Side-chain changes in a nanobody against a bacterial SCP orthologue domain

The target was a bacterial SCP orthologue domain-containing protein, possibly just one domain of it. The site consisted mainly of strands and loops, with a few helix residues, and mixed charged side chains with nonpolar ones.

Target sequence: MTDPLDAWLDGGAAPPRSVIKEAVKESLAALAETAPGHSVEVRVVPYAAIQCIEGPRHTRGTPPNTVECDARTWLGLATGRLNWTDAVRSGTVSASGSRAAEVADHLPLR

Starting nanobody (VHH) sequence: QVQLQESGGGLVQPGGSLRLSCAASGFTFSDNDMYWVRQAPEKGLEWVSTIKASDGSTYYADSVKGRFTVSRDNAKNTLYLQMNSLKPEDAAQYYCAKLRPDYDSEFQFYRGQGTQVTVSS

Computed backbone of the complex, before any changes:
């Protein structure tokens, strides 16, 4: 079988949305297992979000530490195709709050 | 209860402009990141733009960068999307959205009924 996710991440056509969603959910679950906690929220719009990294929990409004990006960007980071610093600099990743960059300590997820 | 109501859609020619508005109520608007998302027929939901509550920073999908501008007026509880240089591929139902709290890893939005944008020659 062709792996349409890899083809897409390498510049090809997008796979079915169900393939993208599952890959996003699986990789975010892996991050949450590696770095459990509630201090940083990672959002892959519009597919999934999780909280990770130990420390204080925020319970009102938007969490103070957030990472946000689209699915192609997230999966590029998770598979090691994209560099965190370059993605933040280019604006393809929104990293807000003083602890958001700690997500990079756990990338790529392999 | 969270309520979001989009308006300002319509029919424009390619290269035209529209300004969408979203009236928000039932939550502290100024404390929440706000989103625009869109859905074309027989397609899934596509992220368009985010505006951050913390500092007003804006982020855009690559397909709309340089053409769309998101803004907010916290005094009026209103979110805006200025859409310039519209293309046929921008035709969709546009939704103003906010994240639901207390989710289980599924990405869930509160969103309105949407407003239709049609781009045709």
């Amino acid at each position: 079988m062709t792996d349409p996710l890899d083809a897409w991440l390498d510049g090809g056509a997008a796979p079915p949305r169900s393939v993208i969603k599952e890959a996003v959910k699986e990789s975010l679950a892996a991050l949450a297992e590696t770095a459990p906690g509630h201090s940083v929220e990672v959002r892959v719009v519009p597919y999934a979000a999780i909280q990770c990294i130990e420390g204080p929990r925020h319970t009102r409004g938007t969490p103070p530490n957030t990472v946000e990006c689209d699915a192609r960007t997230w999966l590029g980071l998770a598979t090691g195709r994209l560099n965190w610093t370059d993605a933040v600099r280019s604006g393809t990743v929104s990293a807000s709050g003083s602890r958001a960059a700690e997500v990079a300590d756990h990338l790529p997820l392999r | 209860q969270v309520q979001l109501q989009e308006s300002g859609g319509g029919l424009v020619q390619p290269g035209g402009s529209l300004r969408l508005s979203c009236a928000a109520s039932g939550f502290t608007f100024s404390d929440n990141d706000m989103y625009w998302v869109r859905q074309a027929p027989e397609k899934g939901l596509e992220w368009v733009s985010t505006i951050k509550a913390s500092d007003g920073s804006t982020y855009y999908a690559d397909s709309v960068k340089g053409r769309f501008t998101v803004s907010r007026d916290n005094a009026k509880n209103t979110l805006y999307l200025q859409m310039n240089s519209l293309k046929p591929e921008d035709a969709a139902q546009y939704y103003c959205a906010k994240l639901r709290p207390d989710y289980d890893s599924e990405f869930q939005f509160y969103r309105g009924q949407g407003t239709q944008v049609t781009v045709s020659s």

Every structure and binding outcome described here came from computation, and none was measured. Residues are numbered sequentially along each chain, not by an antibody scheme.

In the starting model, binder Asp33 formed a salt bridge with target Arg43, while binder Tyr35 and Thr50 hydrogen-bonded to target Glu68. The binder's third complementarity-determining region (CDR3) reached target Glu41 and lay against the stretch from Val45 to Ala49. Each mutant was made from, and compared with, the best design at that point, called the parent.

1. Predicted affinity after changing serine 105 to aspartate was essentially unchanged. This CDR3 serine had only grazed target Ala48, Ala49 and Ile50, and aspartate found no lasting partner, so there was probably little to lose. The starting design remained the parent.

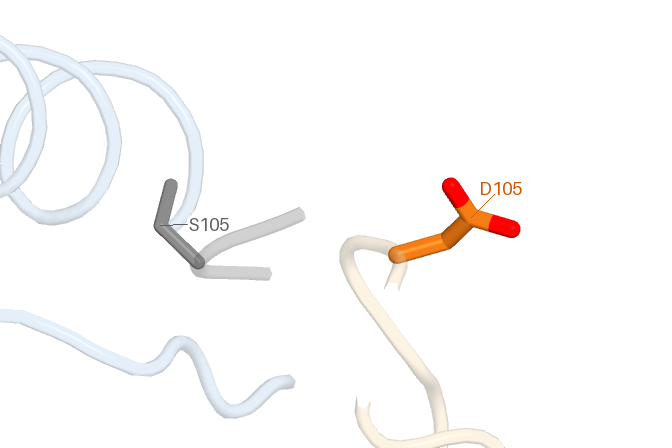
Serine 105 (gray, overlaid on the new pose) to aspartate (orange), with no target residue, otherwise blue, close enough to draw. Here and below, any dashes link polar atoms that lie close in one sampled model; the text follows the consensus of the predictions, so the two can differ.

2. Calculations indicated that serine 105 to histidine was neutral toward complex formation. Histidine rested against target Ile50, but binder Glu106 lost its salt bridge with target Lys21. The two effects may have cancelled, and serine was kept.

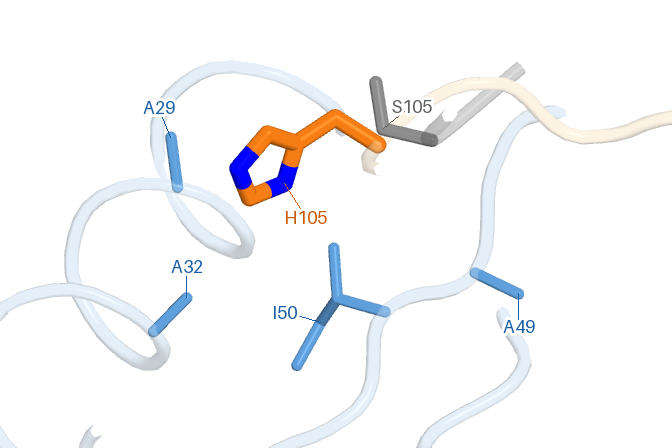
Serine 105 to histidine, with target Ala29, Ala32, Ala49 and Ile50.

3. Aspartate 33 to serine was predicted to weaken binding greatly. Besides pairing with target Arg43, this CDR1 residue had met target Thr62 through packing and a backbone hydrogen bond. The mutant could not be placed reliably on the target, so blaming the missing charge is only an inference. Aspartate stayed.

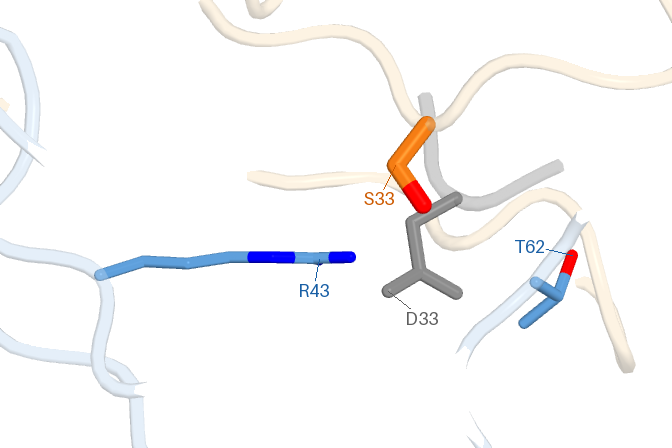
Aspartate 33 to serine, with target Arg43 and Thr62.

4. Relative to the parent, tyrosine 59 to threonine made the modelled interaction neither stronger nor weaker. The CDR2 tyrosine had leaned on target Ser94, whereas threonine only brushed Ser94 and Glu68. The ring apparently contributed little, and the change was not adopted.

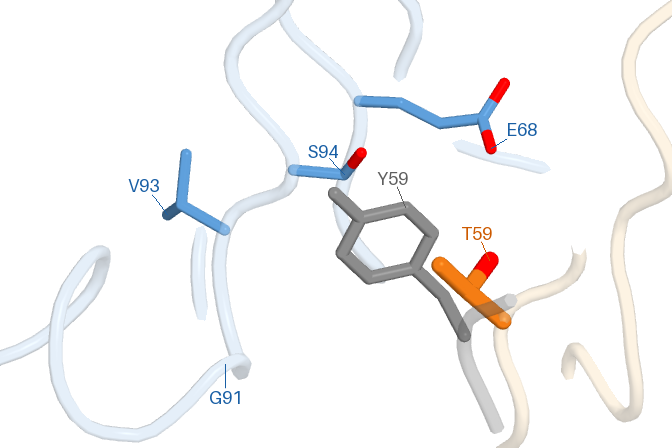
Tyrosine 59 to threonine, with target Glu68, Gly91, Val93 and Ser94.

5. Computed affinity improved after changing proline 101 to arginine, and this mutant became the parent. The CDR3 proline had made no stable contact, while arginine formed a salt bridge with target Glu41, despite lying near the positive target Arg43. The pose shifted, bringing binder Val37, Leu45 and Leu99 against target Pro46, Arg17 and Ala49, respectively. Binder Phe107 left target Arg43 and Val45, and binder Glu106 lost its bridge to target Lys21. Because proline restricts the backbone, the gain may have come from freeing the loop rather than from the new charge.

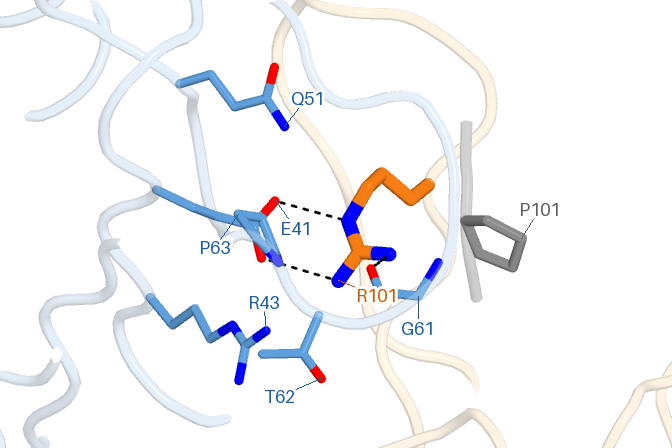
Proline 101 to arginine, with target Glu41, Arg43 and Thr62.

6. In the calculations, leucine 99 to valine disfavored complex formation. Leucine, in CDR3, had touched target Ala49, and the shorter valine touched target Arg43 instead. Backbone hydrogen bonds from binder Asp31 and Asp33 to target Thr62 returned without making up the difference. Leucine, whose longer reach probably filled the space better, was retained.

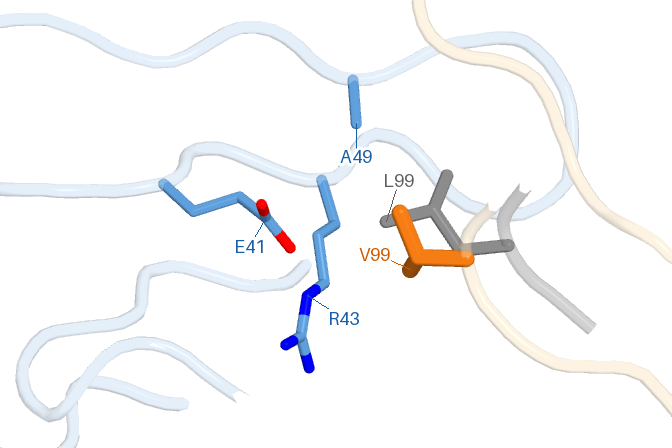
Leucine 99 to valine, with target Glu41, Arg43 and Ala49.

7. Tyrosine 59 to arginine was predicted to strengthen binding greatly and was carried forward. In this parent, tyrosine only skimmed target Ser94. Arginine packed against that serine, formed a salt bridge with target Glu68 and hydrogen-bonded to the backbone of target Gly91. Binder Glu106 also gained contact with target Ala48. Arginine's long chain and positive, hydrogen-donating tip likely suited a surface offering both a carboxylate and backbone oxygens.

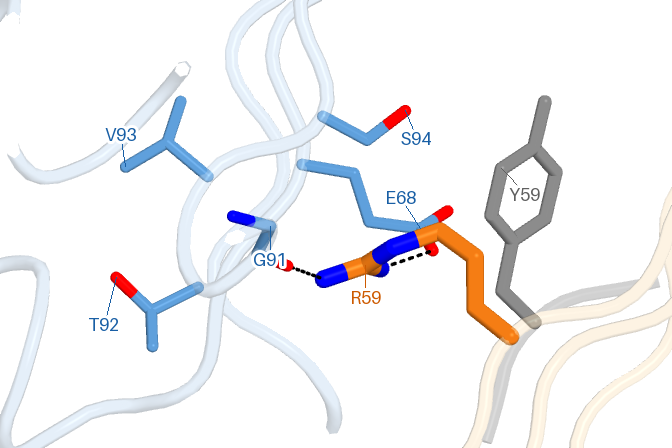
Tyrosine 59 to arginine, with target Glu68, Gly91 and Ser94.

8. Compared with the parent, threonine 50 to tyrosine made the predicted interaction far weaker. Tyrosine still lay against target Glu68 but lacked the CDR2 threonine's hydrogen bond to it, and binder Arg59 lost its salt bridge to the same glutamate. A new hydrogen bond from binder Lys52 to target Ser96 did not compensate. The bulky ring probably crowded the polar network, and threonine stayed.

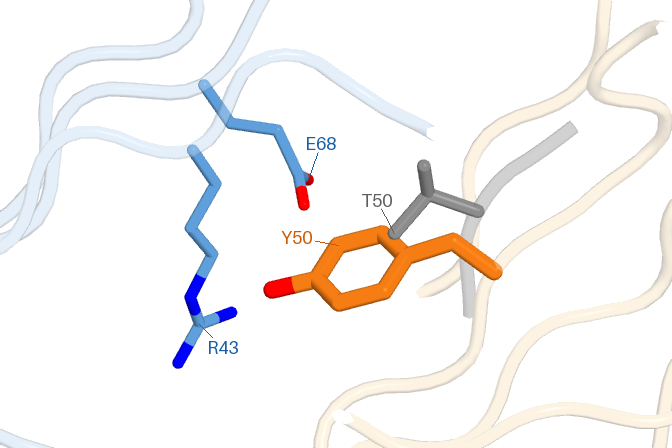
Threonine 50 to tyrosine, with target Arg43 and Glu68.

9. Expected affinity after changing serine 54 to glycine was about the same. Neither residue engaged the target steadily from this CDR2 position. Framework Leu45 gained contact with target Tyr47 to no evident benefit, so the parent was kept.

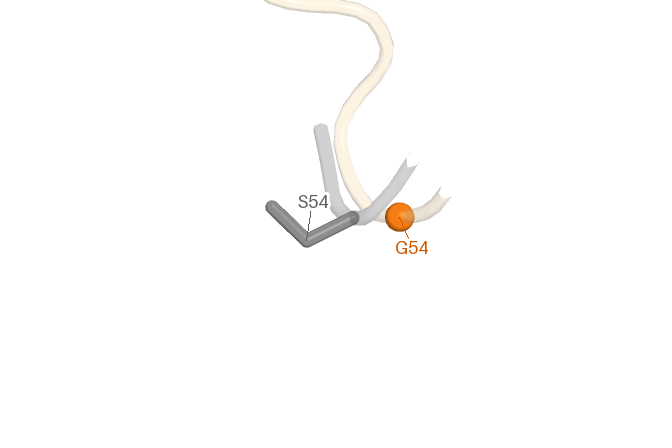
Serine 54 to glycine, with no target residue near enough to draw.

10. Calculations showed serine 105 to glutamate to be neutral for binding. Like serine, glutamate only grazed target Ala49 and Ile50, whose nonpolar side chains offered its charge no partner. The change was dropped.

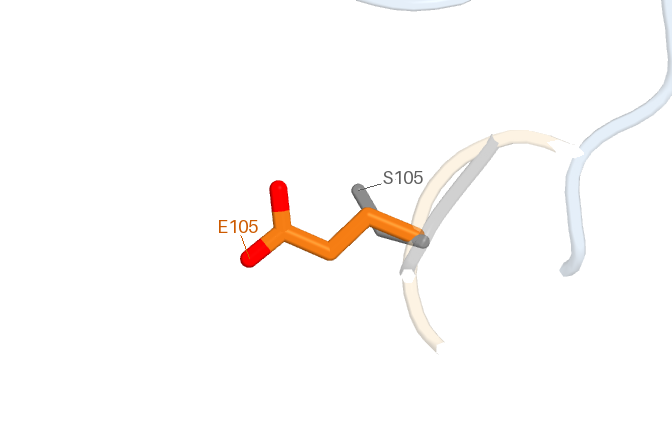
Serine 105 to glutamate, with no target residue within drawing distance.

11. Serine 105 to asparagine was predicted to leave binding about unchanged. Asparagine lightly touched target His38, Ala49, Ile50 and Gln51, while binder Glu106 lost contact with target Ala48. Such glancing encounters seemed to count for little, and serine again stayed.

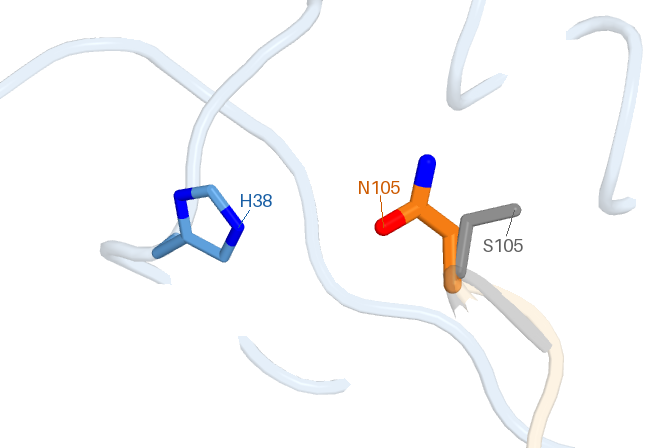
Serine 105 to asparagine, with target His38.

12. Against the parent, glutamine 108 to histidine left the computed interaction much as it was. The CDR3 glutamine had only skirted target Lys21 and Tyr47, and histidine held no consistent contact. Binder Asp33 came near the like-charged target Glu68, and binder Glu106 left target Ala48, without apparent cost. The change was not kept.

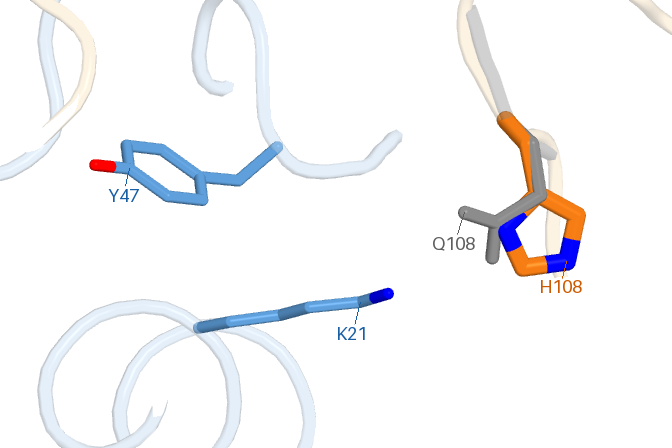
Glutamine 108 to histidine, with target Lys21 and Tyr47.

13. Predicted affinity fell after changing threonine 50 to arginine. Threonine's hydrogen bond and packing with target Glu68 gave way to a salt bridge with it and a hydrogen bond to target Ser94. Binder Arg59 also gained a hydrogen bond to the backbone of target Thr92. These contacts did not explain the loss, although a second large, positive side chain near Arg59 may have fitted poorly. Threonine was retained.

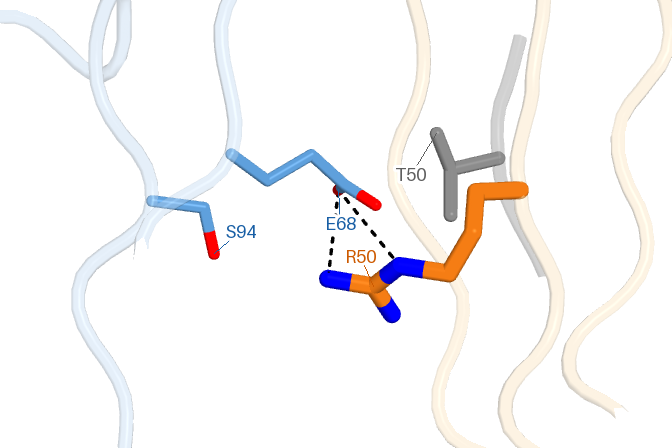
Threonine 50 to arginine, with target Glu68 and Ser94.

14. Calculations indicated that glutamine 108 to leucine favored complex formation, and this mutant became the parent. Where glutamine had scarcely reached the target, leucine packed along target Val45, Pro46, Tyr47, Ala48 and Ala49. The pose shifted, so that binder Asp31 and Asp33 regained backbone hydrogen bonds with target Thr62, while framework Val37 left target Pro46 and framework Gln39 and Leu45 lost contacts with target Arg17. Shielding a largely nonpolar patch from water plausibly drove the gain.

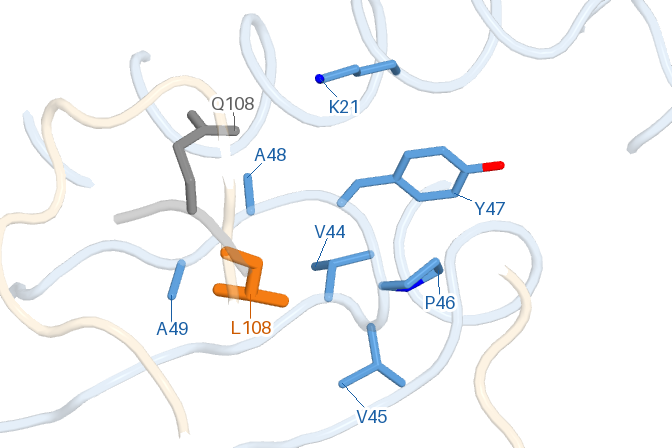
Glutamine 108 to leucine, with target Lys21 and Val44 through Ala49.

15. Leucine 108 to phenylalanine was predicted to weaken binding. The ring covered the same target stretch, and binder Asp33 gained a hydrogen bond to target Thr62. However, binder Arg101 and Glu106 lost hydrogen bonds to target Thr62 and Lys21, respectively, and binder Tyr103 stopped packing against target Glu41. The larger side chain may have displaced the rest of CDR3, and leucine stayed.

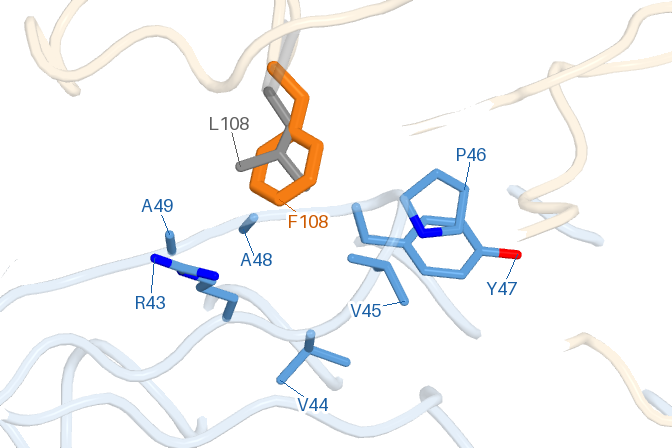
Leucine 108 to phenylalanine, with target Arg43 through Ala49.

16. Relative to the parent, aspartate 33 to tyrosine made the modelled interaction weaker. Tyrosine lay against target Arg43 and Thr62 but gave up the salt bridge and backbone hydrogen bond. Binder Lys52 switched its hydrogen bond from target Thr66 to Ser96, and binder Leu99 left target Glu41. As with serine here, removing the negative charge beside Arg43 was the likely cost. Aspartate was kept.

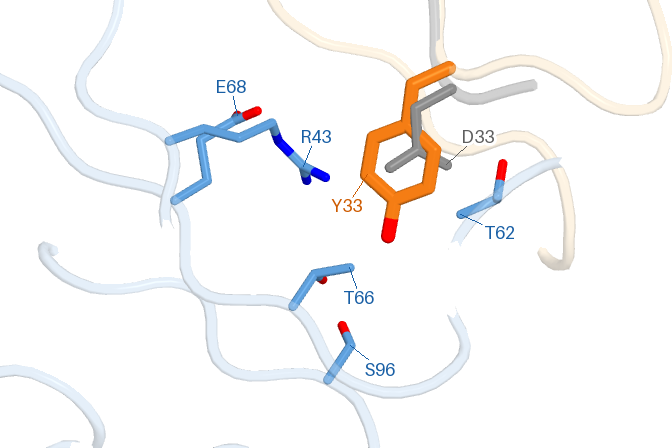
Aspartate 33 to tyrosine, with target Arg43, Thr62, Thr66, Glu68 and Ser96.

17. Computed affinity after changing arginine 101 to threonine was about unchanged, and the parent stood. Threonine kept neither the salt bridge to target Glu41 nor the hydrogen bond to target Thr62, but it removed a positive charge from beside target Arg43. Binder Tyr103 gained a hydrogen bond to target Gln51, while binder Leu99 lost contact with target Glu41. Arginine's attractions and repulsion may have roughly balanced, suggesting that its earlier benefit lay in replacing proline.

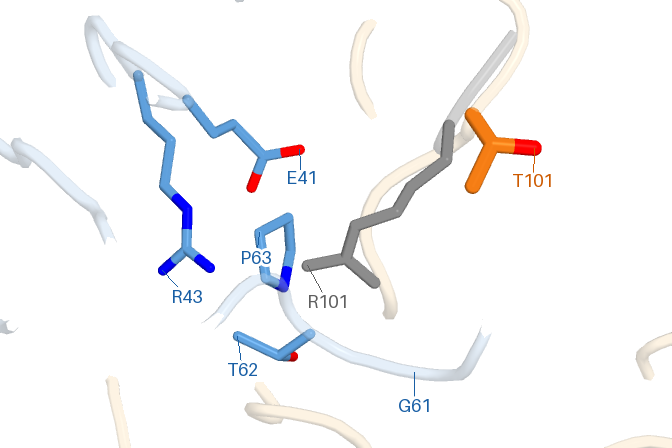
Arginine 101 to threonine, with target Glu41, Arg43 and Thr62.

The best design combined proline 101 to arginine, tyrosine 59 to arginine and glutamine 108 to leucine. It was predicted to bind far better than the starting nanobody, with a confidently modelled interface.

Final sequence: QVQLQESGGGLVQPGGSLRLSCAASGFTFSDNDMYWVRQAPEKGLEWVSTIKASDGSTRYADSVKGRFTVSRDNAKNTLYLQMNSLKPEDAAQYYCAKLRRDYDSEFLFYRGQGTQVTVSS

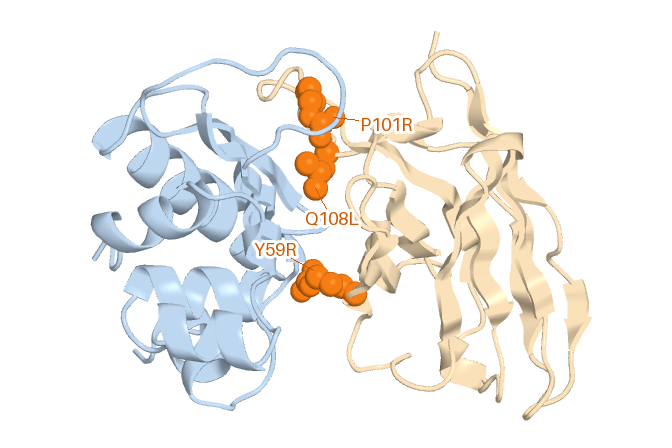
The final complex, with the target pale blue, the binder pale orange and the changed side chains as orange spheres.

Against this target, the predictions favored a polar network beside a nonpolar patch. On the binder, that meant a negative Asp33 facing target Arg43, and a small, hydrogen-bonding Thr50 with a long, positive Arg59 around target Glu68. It also meant leucine at 108 to cover target Val45 through Ala49, leucine over valine at 99, and probably something other than proline at 101. Binder Tyr35, Trp47 and Tyr103 made contacts too but were never varied, while changes at 54 and 105 made little difference. The predictions disfavored removing the charge at 33, placing a large side chain at 50 even when it formed a salt bridge, and enlarging leucine 108 to phenylalanine.